# Substitutions in a minibinder against a putative anaerobic dehydrogenase component

The site posed a problem of mixed chemistry: a binder had to cover nonpolar side chains spread over several helices while accommodating the charged residues among them. The target was a putative component of anaerobic dehydrogenase from Eubacteriales, and the binder was a helical minibinder of 63 residues.

Target sequence: MKTESRQDDIAILLANRTYLYRLLQNSFGNEPALETIRILNSDHTQTSLALLSLEDSLDLVRDFTEQLEENEDDALDEVRIEYTRLFLGPTKLPAPPWESVYVSKERLIFQESTLEVRKCYLKYNFLPAQYRFEADDHLALELDFMYNLSNLAEIAFQAEDIVKFRAILKDQKAFLTEHLLVWVPQFASDLEAARPHSFYRGIVSLLKRYLKTDIKVIDEILTSL

Starting binder sequence: MKSFMEISRENFRAKGEEKLAALKAAGAVEGDDEELLQEITKELREKAFKPWSSSDFSEVLDN

The two are predicted to dock like this:
Amino acid sequence: MKTESRQDDIAILLANRTYLYRLLQNSFGNEPALETIRILNSDHTQTSLALLSLEDSLDLVRDFTEQLEENEDDALDEVRIEYTRLFLGPTKLPAPPWESVYVSKERLIFQESTLEVRKCYLKYNFLPAQYRFEADDHLALELDFMYNLSNLAEIAFQAEDIVKFRAILKDQKAFLTEHLLVWVPQFASDLEAARPHSFYRGIVSLLKRYLKTDIKVIDEILTSL
Amino acid sequence: MKSFMEISRENFRAKGEEKLAALKAAGAVEGDDEELLQEITKELREKAFKPWSSSDFSEVLDN
Repeated sequence: MKTESRQDDIAILLANRTYLYRLLQNSFGNEPALETIRILNSDHTQTSLALLSLEDSLDLVRDFTEQLEENEDDALDEVRIEYTRLFLGPTKLPAPPWESVYVSKERLIFQESTLEVRKCYLKYNFLPAQYRFEADDHLALELDFMYNLSNLAEIAFQAEDIVKFRAILKDQKAFLTEHLLVWVPQFASDLEAARPHSFYRGIVSLLKRYLKTDIKVIDEILTSL
Repeated sequence: MKSFMEISRENFRAKGEEKLAALKAAGAVEGDDEELLQEITKELREKAFKPWSSSDFSEVLDN
């Protein structure tokens, strides 16, 4: 019937973006679950990363999945203990997962970046289920925002609302450059310095590489319109 | 330097070639290789169009 079209190419990249943001949000926003770990190692995730030339980002997660199948309860317990150490406390967190921790020099007010993030959320009426329990600039909330905008971008694209579609993508690029990429590279560096479990080394490597890659994906899509 | 759209097309064609080779080795398909490859590749790309509208990721584990 129809040959492969530019529209189909864009639709695939958009669906891929929604998938990867949801995957990353789940990986950092929730206690590890077997289902999430298996999804990270799935053929679908491998295909998704290969579309972006990122397929080697999860080698460490793949290695962990083999351990999980051999001794499921022990392997999962190790990752859950690690999640608590890295992200929950009660001891000092080696890489606190809030933007404001990284964007202030010791003399800057943390509240300013948090308010800027909140303004972005309010523009899209973003009110996540965990909004009341975390500061707005938590990694998982910033990723959830990108997931929700990616879904809205897909909807606008399918509705052929190109004005809205472009505006959403531009807002996502701005959020990447002005918020996520301002602090996630240092977050990843601090996390690596804490000698995390290979599962978290793998997903933080994917996170920082994907966020940089997504700017290029957005630019390619916008240029192709 | 390849665009992401080019990388995407190349990846789906390569997966289609692997799937076609497996189906032919199993005796599961007959016909012109290029026509079969185009049909298989189209199916793989159509699966990639489905947005994640569910909160449940488990659908990826079913296939």

All structures and outcomes reported here were computed, not measured. Each trial altered the best binder so far, called the working design, and was compared with it. Substituted positions always refer to the binder.

Trial 1. Binding was assessed for I to Y at position 7 with F to L at position 49, and the variant was predicted to bind more strongly than the starting design. In the first helix, Y7 lay against target S53, whereas I7 had met target L51. In the second, L49 kept the contacts with target A11 and I12 but left target D8. Binder P51 also gained target H44, and binder W52 gained target T18 and R22. Leucine may have suited the small nonpolar patch better than a ring, but neither substitution was tested alone. Both were carried forward.

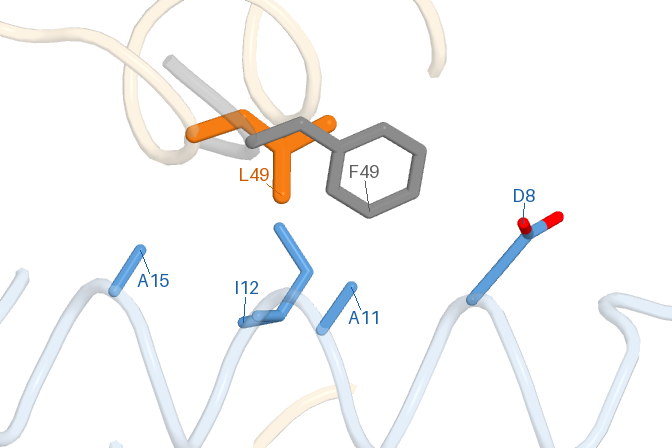
F to L at position 49, with the old side chain in gray, the new one in orange, and target D8, A11, I12 and A15 in blue. Only one of the repeated predictions is pictured each time, with dashes for its possible hydrogen bonds; the discussion ignores those that don't recur across predictions.

Trial 2. Relative to the working design, F to E at position 4 with S to R at position 58 greatly weakened the predicted association. Binder F4 had nestled among target L13, L52, T213, K216, V217 and E220, while binder S58 had touched target E35. The variant could not be placed reliably on the target. A carboxylate in the largely nonpolar pocket, close to acidic E220, was a plausible cause, although the arginine may have contributed. Neither substitution was kept.

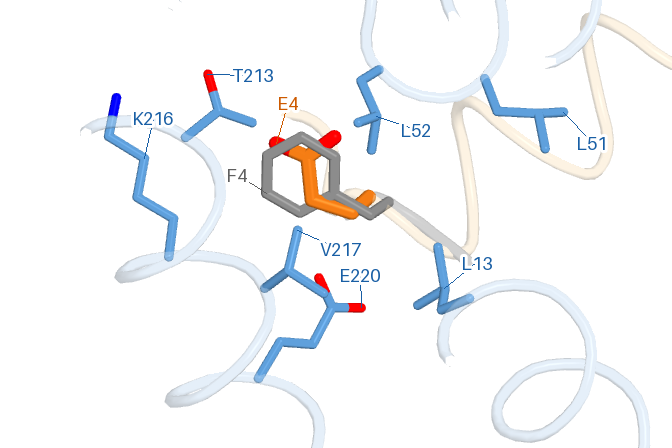
F to E at position 4, with target L13, L52, T213, K216, V217 and E220.

Trial 3. R to M at position 45, together with F to D at position 57, sharply lowered the predicted affinity. Binder R45 had formed salt bridges with target E4 and D9 and rested against target I12; methionine retained only the I12 contact. Binder F57 had covered target Y19, R22, L23 and I39, whereas aspartate found no consistent partner, and the binder shifted on the target. Ionic and nonpolar contacts were lost together, so their costs could not be separated. The working design was unchanged.

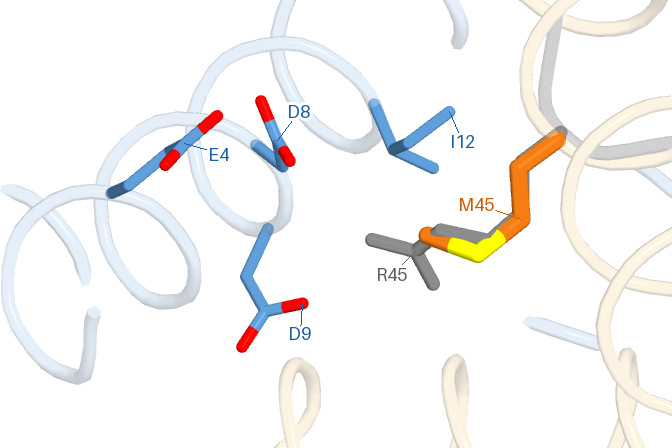
R to M at position 45, with target E4, D8, D9 and I12.

Trial 4. The variant with R to M at position 45 and L to F at position 49 was predicted to be a far looser binder than the working design. M45 again touched target I12 without the salt bridges, while F49 met target A11, I12 and A15. Binder N11 lost its hydrogen bond to the backbone of target A50. Two large losses now shared M45, suggesting that this acidic part of the target preferred a positive side chain, though the methionine was never tested alone. The pair was discarded.

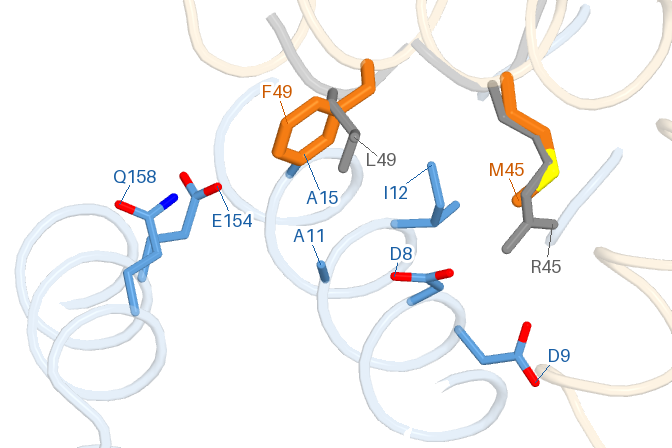
L to F at position 49 and R to M at position 45, with target D8, D9, A11, I12 and A15.

Trial 5. With F to M at position 4 and M to R at position 5, modelled recognition of the target was far poorer. Binder M5 had lain against target D9, I10, L13 and E220, next to the pocket holding binder F4, and the backbones of both residues had hydrogen-bonded to target E220. No dependable bound arrangement emerged for the variant. Despite the nearby acids, arginine may have been a poor replacement against target I10 and L13, and a flexible methionine may have fitted the pocket less well. Neither was retained.

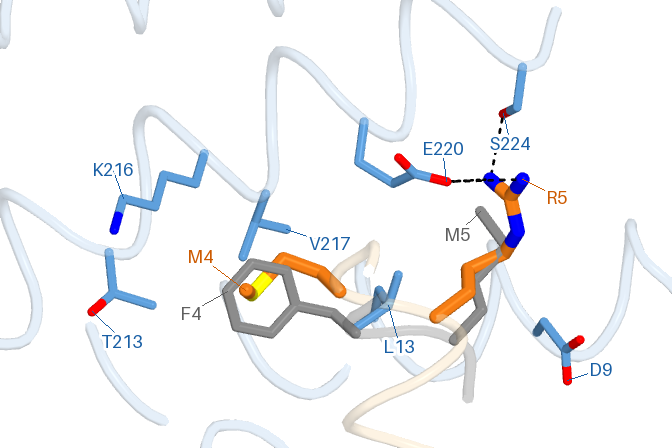
F to M at position 4 and M to R at position 5, with target D9, L13, T213, K216, V217 and E220.

Trial 6. Within the binding region, R to D at position 45 with W to H at position 52 strongly disfavored predicted binding. Binder R45 had paired with target E4 and D9, and binder W52 had contacted target T18, Y19, R22 and Y147. The variant's placement was too uncertain to assign new contacts. By inference, aspartate would have been repelled by the target's acids, and histidine offered much less nonpolar surface than tryptophan. The working design stood.

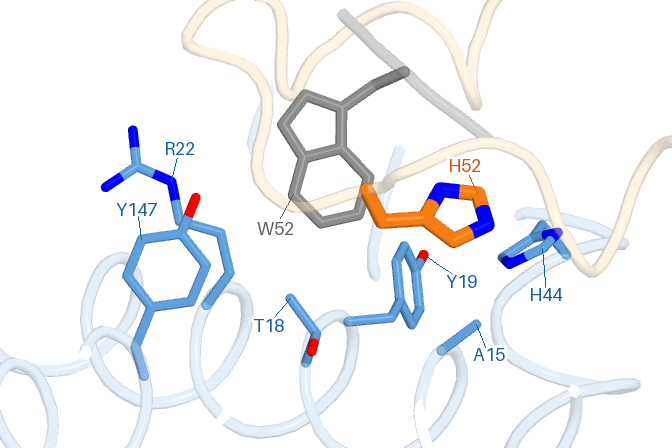
W to H at position 52, overlaid on the earlier design's pose, with target T18, Y19, R22, H44 and Y147.

Trial 7. When Y to I at position 7 and P to I at position 51 were assessed together, the variant was predicted to bind more strongly than the working design. The restored I7 returned from target S53 to target L51, and binder I51 touched target H44 as proline had. Binder S8 also reached target L51, while binder W52 exchanged target T18 and R22 for A15 and N16. Removing a proline from the second helix may have let the adjacent tryptophan settle differently, but the nonpolar contact at position 7 could also have helped. Both substitutions entered the working design.

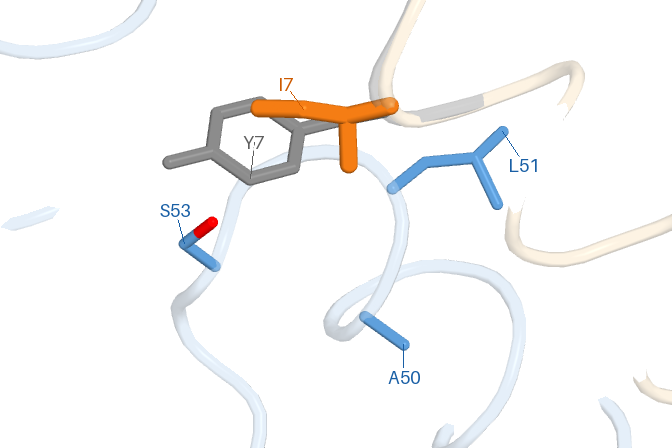
Y to I at position 7, with target A50, L51 and S53.

Trial 8. Relative to the new working design, F to D at position 57 with N to Q at position 63 did not appreciably alter the predicted association. D57 gave up the ring's packing against target Y19 and L23, kept target I39, and formed a salt bridge with target R22, although it lay near the like charge of target E35. Q63 only grazed target H44, to which the N63 backbone had hydrogen-bonded. The salt bridge may have offset the lost packing. Tolerance of D57 also pointed toward position 45 as the liability in trial 3, although the backgrounds differed. The variant was not adopted.

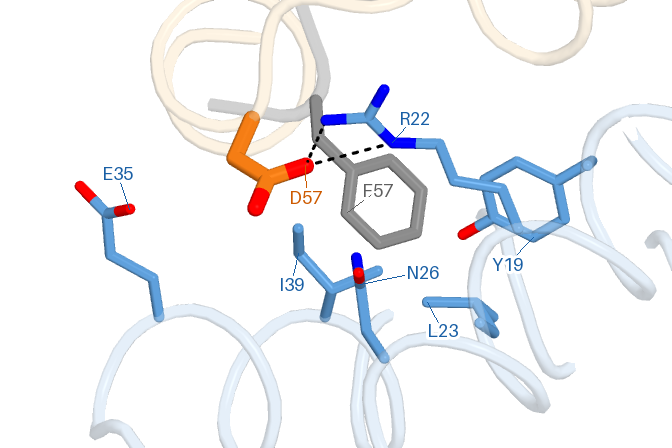
F to D at position 57, with target Y19, R22, L23, E35 and I39.

Trial 9. R to P at position 9, combined with F to Y at position 12, greatly reduced the expected affinity. P9 lost the arginine's salt bridge to target D9, and Y12 scarcely reached target T47 and L51, against which F12 had rested. The binder shifted, and its W52 lost a hydrogen bond to the backbone of target H44. Proline probably distorted the first helix as well as removing a charge, though the added hydroxyl at position 12 could also have interfered. Both were dropped.

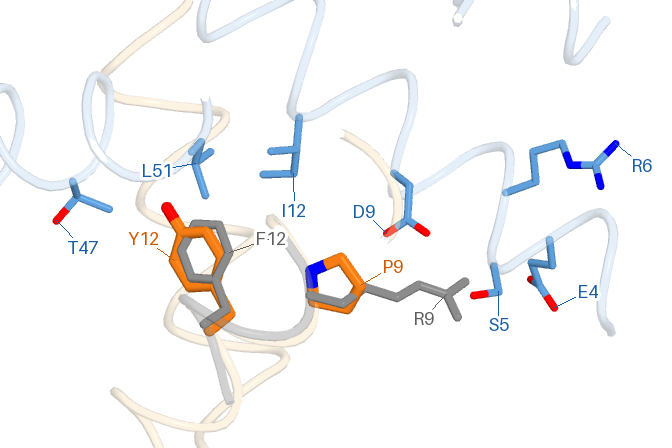
F to Y at position 12 and R to P at position 9, with target D9, I12, T47 and L51.

Trial 10. The variant with K to L at position 42 and F to I at position 57 was computed to be on par with the working design. Position 42 made no lasting contact with the target as either residue. I57 met the same target residues as phenylalanine, namely Y19, R22, L23 and I39, which suggested that this patch did not require an aromatic ring. The working design remained as it was.

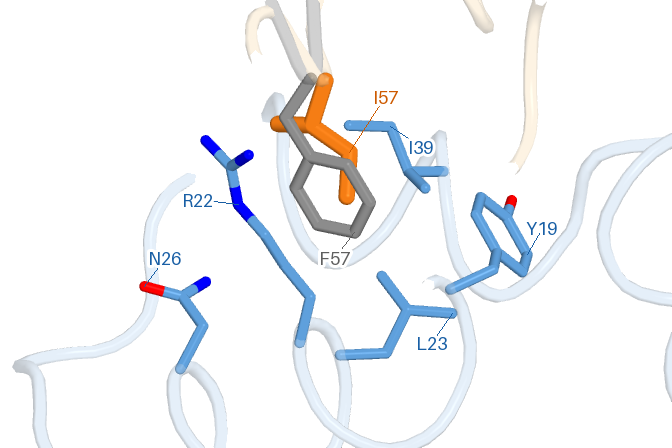
F to I at position 57, with target Y19, R22, L23 and I39.

Trial 11. With S to R at position 3 and V to D at position 60, predicted recognition of the target was poorer. R3 gained a salt bridge with target E220, but D60 made only marginal contact with target Y19, I39 and H44, where valine had packed. Binder N63 also lost its backbone hydrogen bond to target H44. The likeliest reading was that a charge on this largely nonpolar patch cost more than the new ion pair returned. Neither substitution was carried forward.

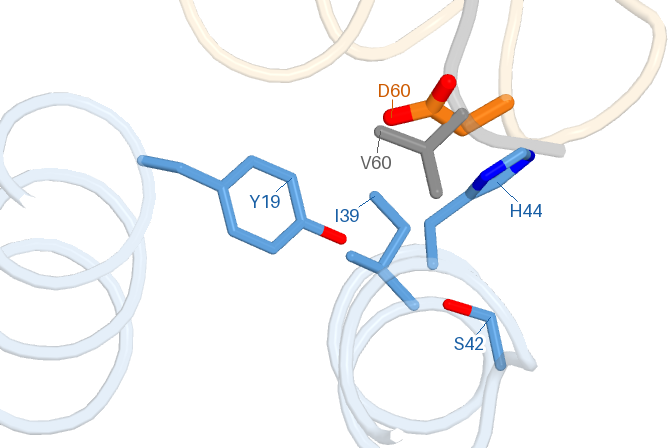
V to D at position 60, with target Y19, I39, S42 and H44.

Trial 12. In the first helix, F to L at position 4 with N to E at position 11 had a roughly neutral influence on modelled binding. L4 retained target V217 and E220, including the backbone hydrogen bond, but no longer reached target L13, L52, T213 or K216. E11 kept target A50 and added target L51. New hydrogen bonds joined binder S3 to target E220 and binder K15 to target Q46. Either a smaller nonpolar residue sufficed at position 4 or these gains compensated for it. The pair was not kept.

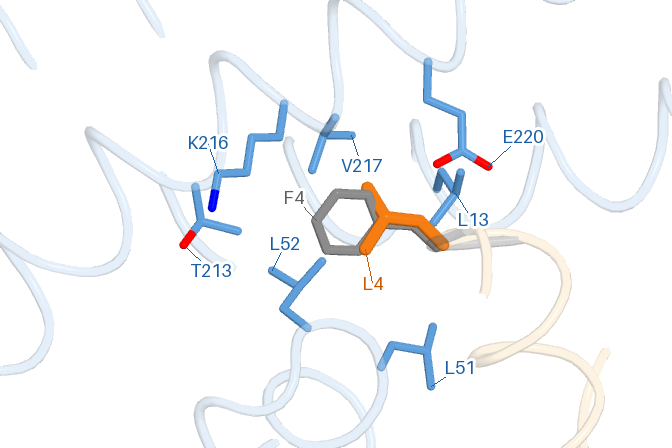
F to L at position 4, with target L13, L52, T213, K216, V217 and E220.

Trial 13. Assessed with K to R at position 15 and R to K at position 45, the binder was predicted to bind about as strongly as the working design. R15 preserved the hydrogen bond to target T47 and added a salt bridge with target D43. K45 stayed against target I12 but lost the salt bridge with target D9. That particular bridge therefore seemed dispensable here, perhaps because lysine still supplied positive charge near the acids, or because the new bridge made up for it. The working design was retained.

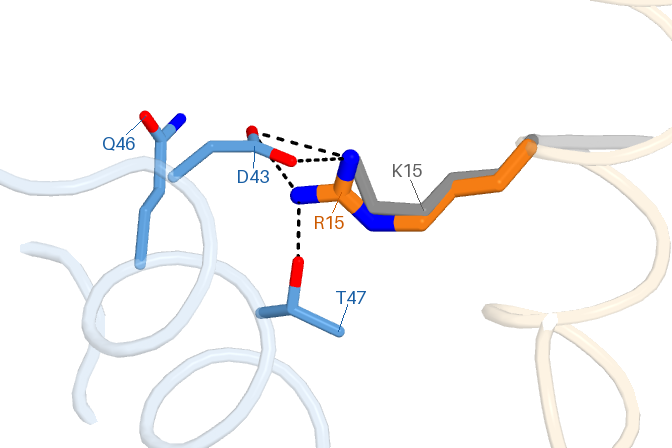
K to R at position 15, with target D43, Q46 and T47.

Trial 14. Compared with the working design, N to V at position 11 with F to W at position 57 left the predicted association about the same. V11 touched target L51 as well as A50. The larger W57 kept target R22, L23 and I39 and extended to target N26 and T36, but both it and binder V60 lost target Y19. The extra bulk appeared to redistribute the packing without net benefit, and neither substitution was adopted.

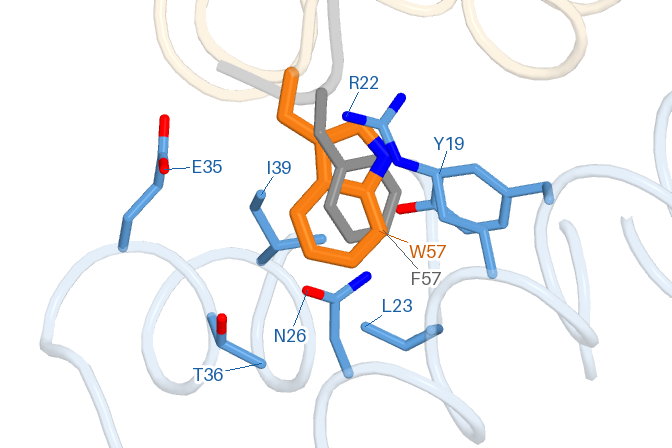
F to W at position 57, with target Y19, R22, L23, N26, T36 and I39.

Trial 15. Q to S at position 38, together with I to L at position 51, left the computed affinity essentially as it was. Neither residue at position 38 engaged the target consistently. Binder L51 lay against target H44 just as isoleucine had, so the branching of this side chain seemed to matter little. The working design kept Q38 and I51.

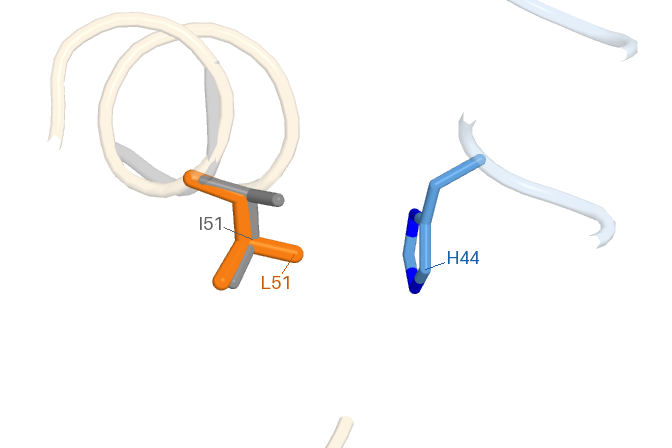
I to L at position 51, with target H44.

Trial 16. The variant with T to K at position 41 and K to N at position 47 was expected to bind on par with the working design. K41 formed a salt bridge with target E4, where threonine had had no regular partner. Position 47 only brushed target H44 before and after. An ion pair so near the end of the target chain may have been too exposed or mobile to add much. Neither substitution was carried forward.

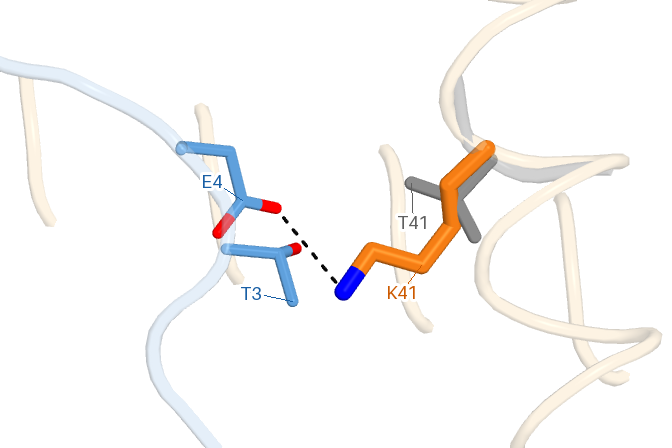
T to K at position 41, with target T3 and E4.

The best design overall was the one from trial 7. It had a confidently modelled interface and was predicted to bind far better than the start. Because position 7 had reverted, it differed from the start only by F to L at position 49 and P to I at position 51.

Final binder sequence: MKSFMEISRENFRAKGEEKLAALKAAGAVEGDDEELLQEITKELREKALKIWSSSDFSEVLDN

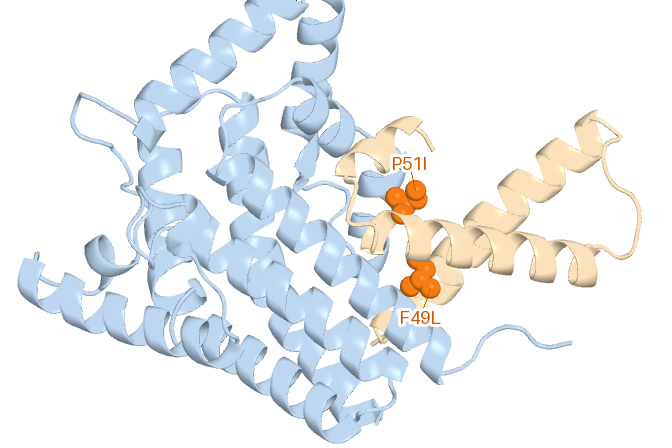
The whole final complex, with the target in pale blue, the binder in pale orange, and side chains that differ from the start as orange spheres.

The predictions favored a binder with nonpolar anchors on all three helices and positive charge facing the acids around target D9. In the first helix, F4 and M5 covered the region around target L13 and E220, with leucine tolerated at position 4, while I7 and F12 covered target L51 and R9 paired with target D9. In the second, the favored combination was arginine or lysine at position 45, leucine at 49 against target A11 and I12, isoleucine or leucine at 51 against target H44, and W52 lying between target helices. In the third, V60 supplied nonpolar contact with target Y19 and I39, whereas position 57 accepted aromatic, aliphatic and even acidic side chains.

Because substitutions came in pairs, the features to avoid remained inferences: charge at positions 4, 5 or 60, loss of positive charge at 45, proline at 9 or 51, and possibly a smaller polar ring at 52. Variants with added peripheral salt bridges, from positions 3, 15 or 41, brought no predicted gain.